Substitutions in a nanobody against dynein light chain

A tyrosine in a loop near the start of dynein light chain marks the site studied here. Beside it lie hydrophobic strand residues and a helix that mixes isoleucines with charged side chains. The target is a eumetazoan protein, and the binder is a 116-residue nanobody. All structures and binding outcomes here are computed, and none is measured.

Target sequence: MADEEAGKEGEKKIVHVYPLVKHTDMNEEMRIEAIELSITACEKYSSNYEHAAKIIKENMDKKFGIYWHVVVGEGFGFEVSYETENILYLFFAGNLAIVLWKCS

Starting nanobody: QVQLQESGGGLVQAGGSLRLSCAASGNTDGIYIMGWYRQAPGKEREFVAGIIRSLTGYADSVKGRFTISRDNAKNTVYLQMNSLKPEDTAVYYCAAFDIATLRQYWGQGTQVTVSS

The predicted pose of the binder on its target:
Amino acid sequence: MADEEAGKEGEKKIVHVYPLVKHTDMNEEMRIEAIELSITACEKYSSNYEHAAKIIKENMDKKFGIYWHVVVGEGFGFEVSYETENILYLFFAGNLAIVLWKCS
Amino acid sequence: QVQLQESGGGLVQAGGSLRLSCAASGNTDGIYIMGWYRQAPGKEREFVAGIIRSLTGYADSVKGRFTISRDNAKNTVYLQMNSLKPEDTAVYYCAAFDIATLRQYWGQGTQVTVSS
């Protein structure tokens, strides 16, 4: 994609959609299902992040094997160990973060 | 493969309103997230509003004044801008993100000018 800041001398910046997906190594199929599940849970339980996280975790366990972990919230940092190809860090609508990962 | 076309920009007096539209066309499978950004002369492009299904989010500078909405049947996203200020003057860009490919798409932009 062409950089919309071509008029600025000496610097090229890529402006990201603020971001839905900050980081993932999931394959395409898992990524799509995990993102859709996360959005659906957060829509349904928009006033209860803990319950949204529970729903996401339970469904990921069913679909992709057990030992998923989920955090939903605003304004946090994180660092986790996880099984390769099993992390998703996404960021809704400017401020809501969702991290899910698998680790036994 | 995705084309985004903004419309609805123009000149408006401070305190006025405008409604921007962004129509998506082409291969829109996997286009799930859409949003609005803006760039004022001499400034970096900044996030304005985003929508993911029914979830919406706004930059602090526009909360309470701007509303994003989506018509899924038309693959169109709207930005209702109320109580406009001269500081809102910018080129407004529509953006879309394809979750399947992780690709980001931009429109060509529409100028909004708010005069005092």

Numbering runs sequentially along each chain, without an antibody scheme. At the start, binder Y37 hydrogen-bonds to the backbone of that tyrosine, target Y18, and binder F47 rests against it. CDR1 touches target L20, CDR2 meets target L20, I39, E43 and F92, and CDR3 spans target H16, V17, V21 and the helix from E28 to I35. Every substitution is in the binder, and each candidate is compared with the parent sequence, the best design so far.

The first candidate is F97W, in CDR3, where the phenylalanine lies against target V17 and V21. The binder is predicted to be far looser than the parent sequence. No reliable pose emerges, so contacts cannot explain the loss, though the larger indole may not fit beside these valines.

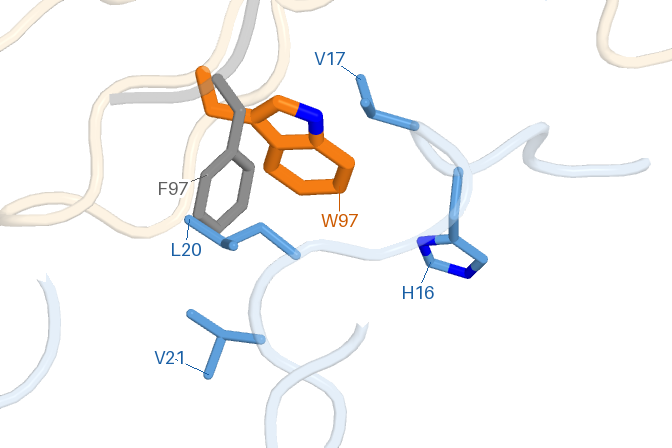
F97W laid onto the earlier pose near target H16, V17, L20 and V21, with the old side chain gray, the new one orange and target residues blue. Here and below, any dashes link polar atoms that lie close in one sampled model; a bond that most other predictions lack is treated as absent in the text.

L55R changes a CDR2 leucine that touches target I39, E43 and F92. Predicted binding deteriorates, and the complex has no dependable pose. Arginine could in principle pair with the glutamate, but a charge may be a poor exchange for leucine next to the two hydrophobic residues.

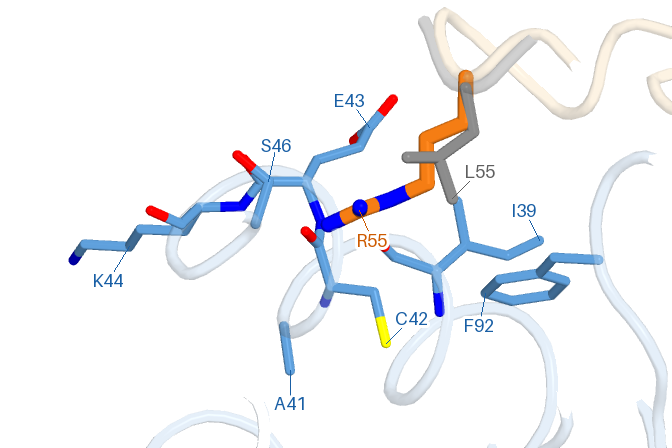
L55R laid onto the earlier pose, with target residues including I39, E43 and F92.

I33W replaces the CDR1 isoleucine resting on target L20. The substitution compromises modelled affinity. The binder again cannot be placed with confidence, so crowding by the tryptophan is only a guess.

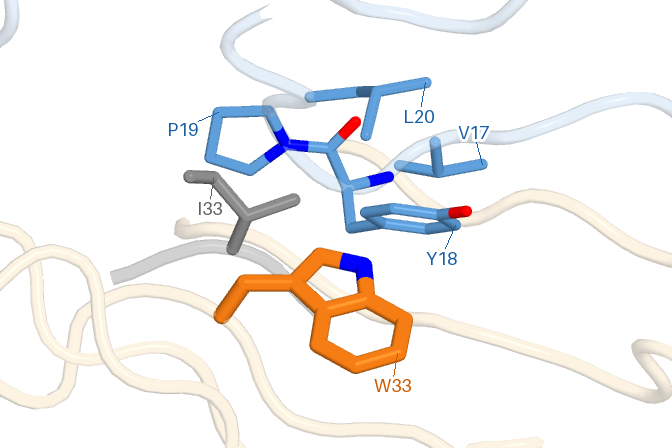
I33W beside target V17, Y18, P19 and L20.

G57H adds a side chain in CDR2, where glycine only grazes target A93. This presumably makes the binder superior to the parent sequence in predicted binding. The histidine lies against target E43 and F92, and the pose shifts. Binder I33 moves from target L20 to P19, binder I52 also gains P19, and binder R53 reaches target I32, while binder L55 gives up target E43 and F92. A ring that is both flat and polar plausibly suits neighboring phenylalanine and glutamate side chains. G57H is carried forward.

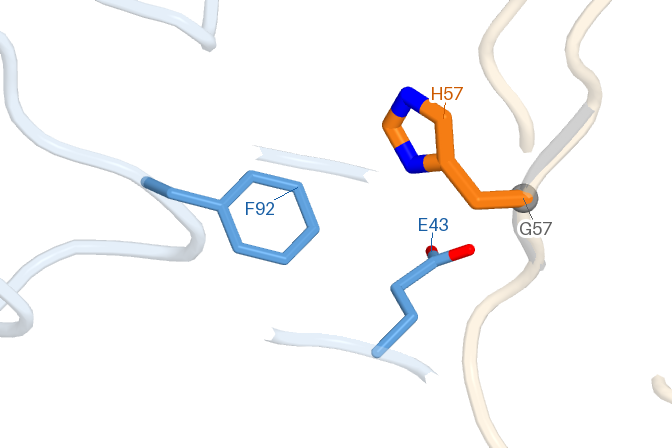
G57H with target E43 and F92, the old binder laid onto the new pose.

L102Q alters a CDR3 leucine that now sits on target V21. The predicted binding outlook is strongly negative, and no trustworthy pose is found. A polar amide is probably a poor partner for the valine.

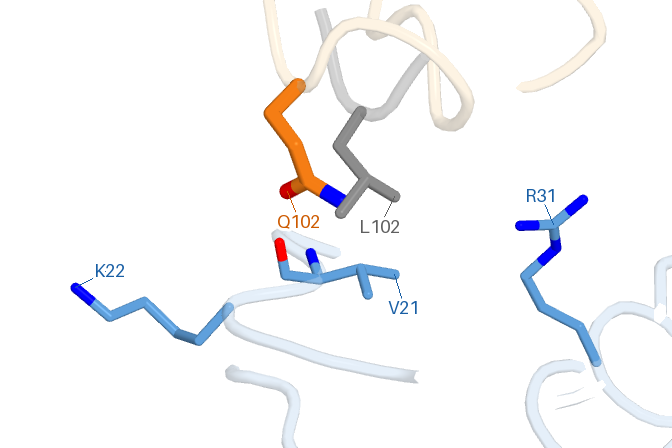
L102Q near target V21, K22 and R31.

G30Y places an aromatic ring in CDR1, where glycine has no lasting contact with the target. The binder is predicted to be looser than the parent sequence. The tyrosine meets target I32 in a shifted pose. Binder L55 trades target I39 for E43, and binder R53 loses both target I32 and its salt bridge to target E33. The new contact seems to come at the expense of more useful ones.

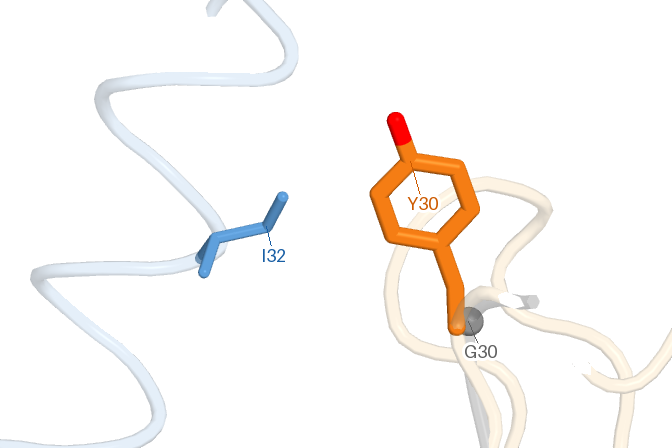
G30Y with target I32, the old binder laid onto the new pose.

L55M swaps the branched CDR2 leucine, now on target I39, for a longer, flexible side chain. Modelled binding deteriorates sharply. Methionine lies against target E36 instead, and binder L102 loses target V21, although binder Y37 gains contacts along target H16, V17 and Y18. Those gains apparently do not make up for the lost hydrophobic packing.

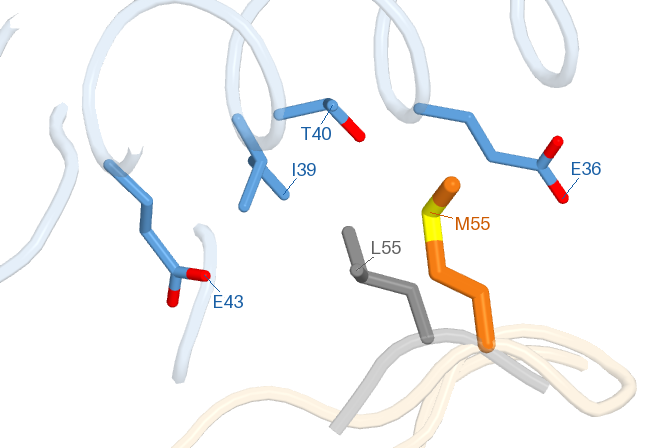
L55M near target E36, I39, T40 and E43.

F97A removes the CDR3 ring that touches target V21 in the current parent. The substitution boosts predicted affinity. Alanine only brushes target V17, but the backbone of binder A100 recovers the hydrogen bond to target R31 that it had at the start. Together with the tryptophan result, this suggests that bulk here keeps CDR3 from settling against the helix. F97A joins G57H in the parent sequence.

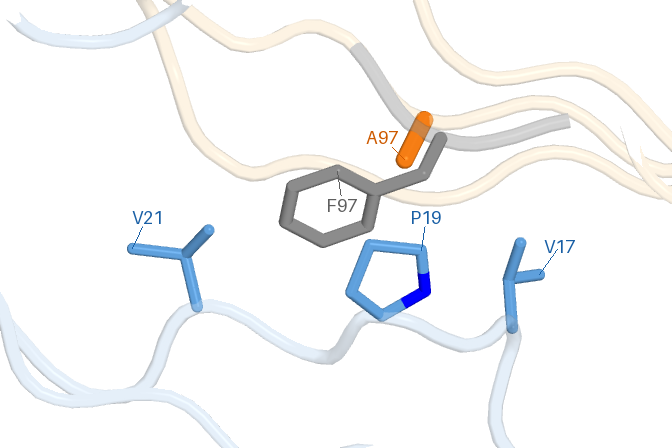
F97A near target V17, P19 and V21.

G30Y is now made on this parent, where the CDR1 glycine still has no stable partner. In modelled binding, the candidate is superior to the parent sequence. The tyrosine rests on target E28, with no other contact changes noted. The two G30Y candidates differ only at binder position 97, so the smaller residue there may let the ring add a contact without disturbing the rest. G30Y is kept.

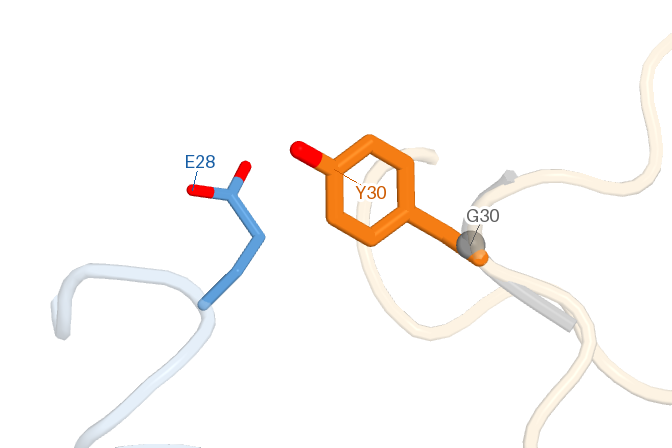
G30Y with target E28.

Q104I replaces a CDR3 glutamine that touches target V17 and hydrogen-bonds to its backbone. The computed binding outlook is very unfavorable. Isoleucine finds no lasting contact, and the pose shifts: binder Y30 moves from target E28 to I32, binder Y32 moves from target I32 to E36, where it forms a hydrogen bond, and binder R53 leaves target I32. The glutamine probably fixes the binder's position through a bond that isoleucine's side chain cannot make.

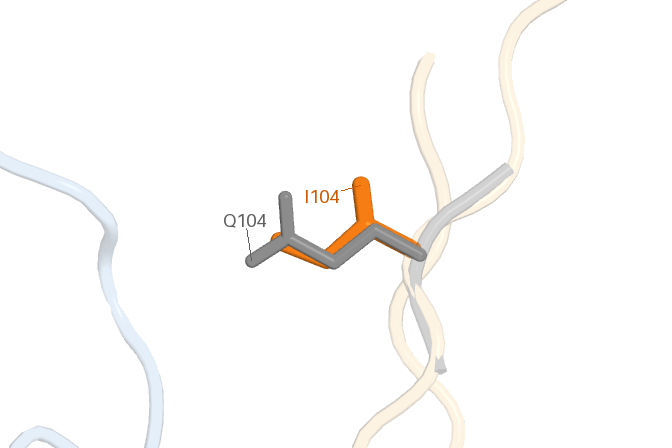
Q104I with the old binder laid onto the new pose and no target residue close enough to draw.

L55M is tried on the present parent, whose CDR2 leucine still contacts target I39. The binder is expected to be looser than the parent sequence. Methionine now reaches target C42, E43 and F92 in a shifted pose. Binder Y30 and Y32 slide along the helix as they do with Q104I, and binder I33 loses target P19. In both backgrounds methionine abandons target I39, which suggests that leucine's shape matters as well as its hydrophobicity.

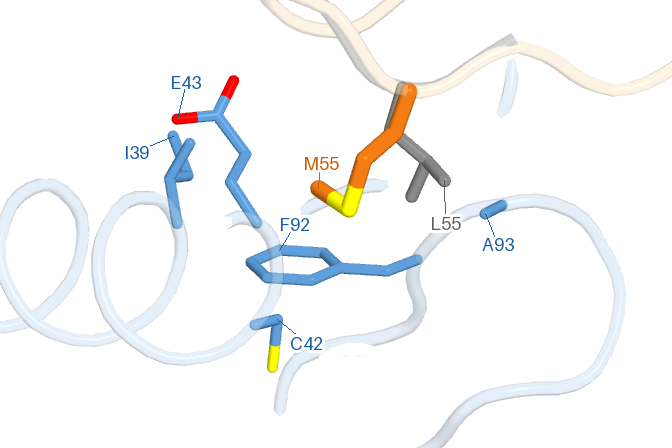
L55M with target I39, C42, E43, F92 and A93, the old binder laid onto the new pose.

H57K exchanges the CDR2 ring on target E43 and F92 for a flexible, positive side chain. This severely compromises predicted affinity. Lysine touches target A93 and forms no salt bridge with the glutamate. The pose shifts, with the same slide of binder Y30 and Y32, and binder R53 loses target I32. As neither glycine nor lysine matches histidine, ring packing seems more useful here than charge.

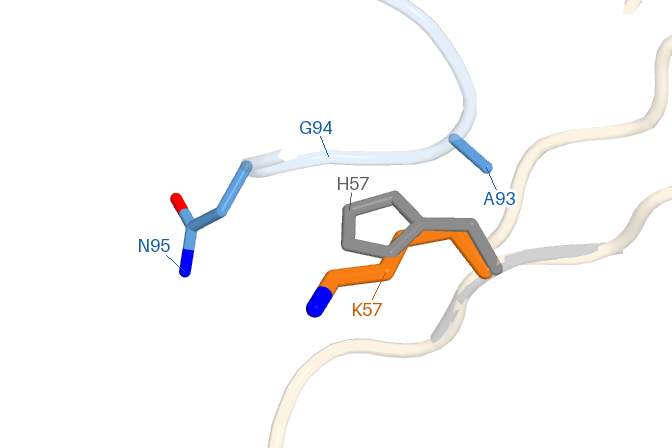
H57K near target A93, G94 and N95, the old binder laid onto the new pose.

M34S changes a CDR1 methionine that makes no regular contact with the target. The candidate is predicted to bind far less well than the parent sequence. Serine makes no such contact either, and binder H57 loses target E43. The contacts explain little of so large a drop. This position usually points into a nanobody's core, so a small polar residue may undermine support for the loops.

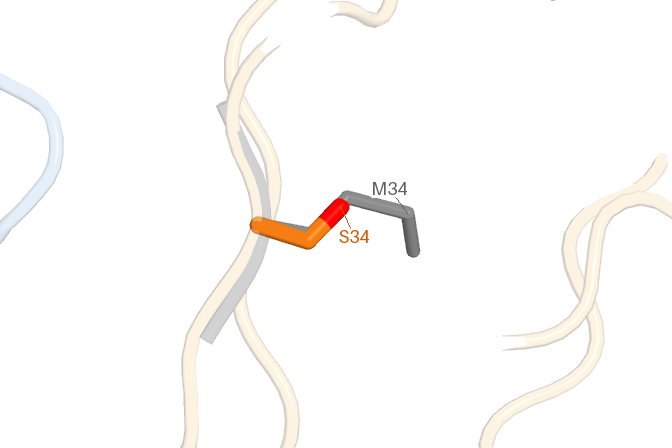
M34S with the old binder laid onto the new pose and no target residue near enough to draw.

I99E puts a negative charge in CDR3, where isoleucine lies on target I32 and its backbone hydrogen-bonds to target R31. The modelled binding outlook is strongly negative. The backbone bond survives, but the contact with target I32 disappears and no salt bridge to the arginine appears. The position seems to need a hydrophobic side chain despite the nearby positive charge.

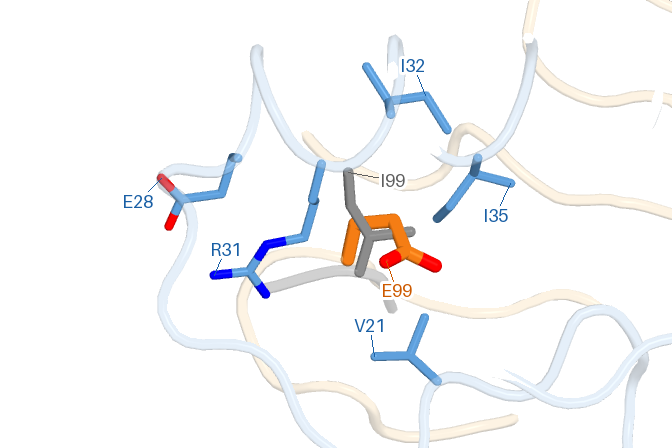
I99E near target V21, E28, R31, I32 and I35.

L102G removes the CDR3 side chain that covers target V21. The binder is predicted to be looser than the parent sequence. Glycine holds no contact, and binder A100 loses target E28. Since glutamine also fares poorly here, leucine probably supplies nonpolar packing that helps steady the loop.

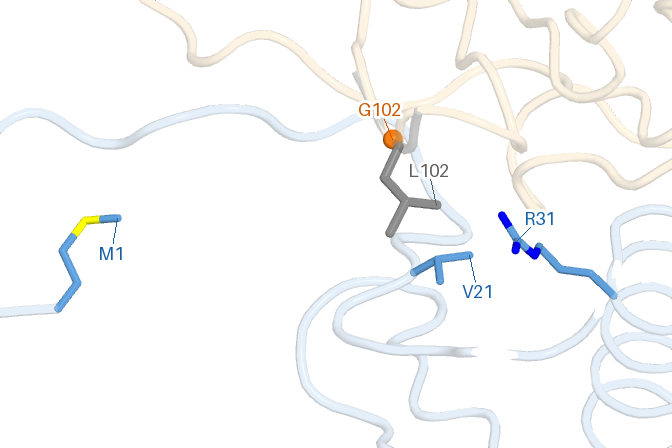
L102G near target M1, V21 and R31.

I33F enlarges the CDR1 residue that now rests on target P19. Computed binding deteriorates greatly. The ring spreads over target V17, Y18 and P19, and binder Y37 gains a hydrogen bond to the backbone of target H16. However, the pose shifts, binder I52 loses target P19, and binder R53 loses target I32 and its salt bridge to target E33. Phenylalanine, perhaps like tryptophan earlier, appears too bulky to let the neighboring residues stay seated.

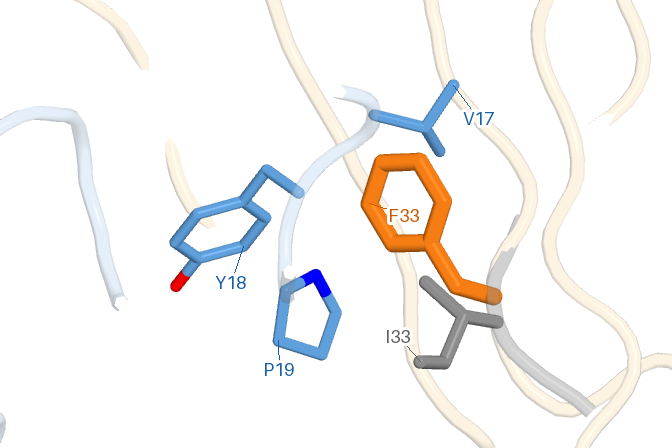
I33F against target V17, Y18 and P19.

I52H replaces the CDR2 isoleucine that bridges target P19 and I39. The substitution greatly reduces predicted affinity. Histidine keeps only target I39, and the pose shifts. Binder I33 gains target Y18, binder Y30 and Y32 slide along the helix again, and binder R53 leaves target I32. A polar ring probably fills the space between proline and isoleucine less well than a branched hydrocarbon does.

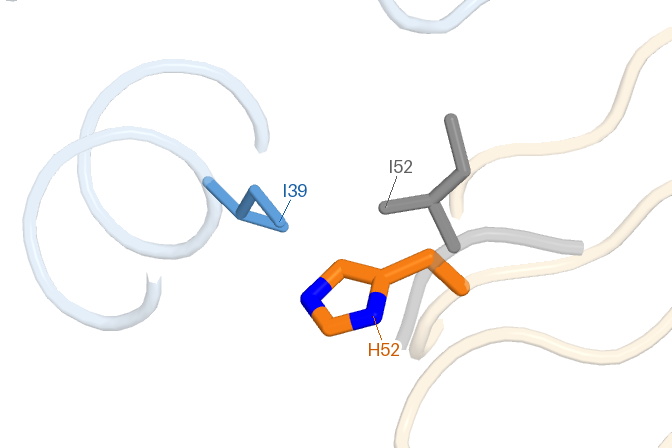
I52H with target I39, the old binder laid onto the new pose.

The best design overall is G30Y + G57H + F97A. It is predicted to bind far better than the starting nanobody, and its modelled interface is moderately confident.

Final nanobody: QVQLQESGGGLVQAGGSLRLSCAASGNTDYIYIMGWYRQAPGKEREFVAGIIRSLTHYADSVKGRFTISRDNAKNTVYLQMNSLKPEDTAVYYCAAADIATLRQYWGQGTQVTVSS

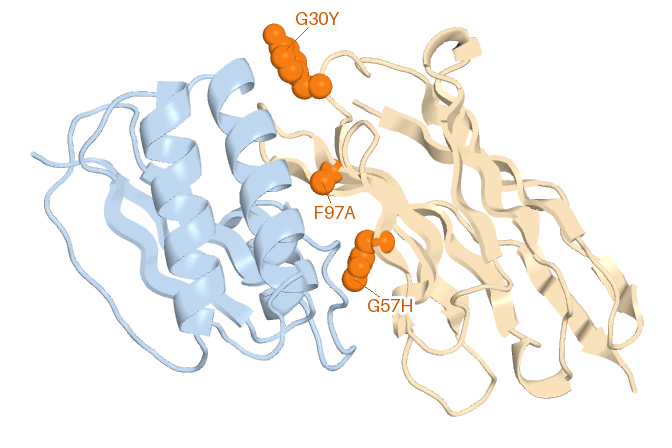
The whole final complex, with the target pale blue, the binder pale orange and the side chains that differ from the start as orange spheres.

Against this target, the predictions favor branched hydrophobic residues at the center of the interface: binder I33 on target P19, I52 between target P19 and I39, L55 on target I39, I99 on target I32 and L102 on target V21. They favor histidine at binder position 57, against target E43 and F92, and a small residue at 97. With that alanine in place, they also favor tyrosine at binder position 30, on target E28. Binder Q104 is best kept for its hydrogen bond to the backbone of target V17, and binder M34 probably for internal support.

Other contacts in the final model are not tested by substitution. Binder R53 forms salt bridges with target E33 and E36, and binder E44 with target K13. Binder Y37 bonds to the backbone of target Y18, the backbone of binder A100 bonds to target R31, and binder W106 covers target V15 and V17.

The predictions disfavor large aromatics at binder positions 33 and 97, methionine at 55, polar or charged replacements for the hydrophobic residues, and charges placed simply because an opposite charge is nearby. They also disfavor gaining a contact by shifting the binder so that its R53 leaves target I32 or its Y30 leaves target E28.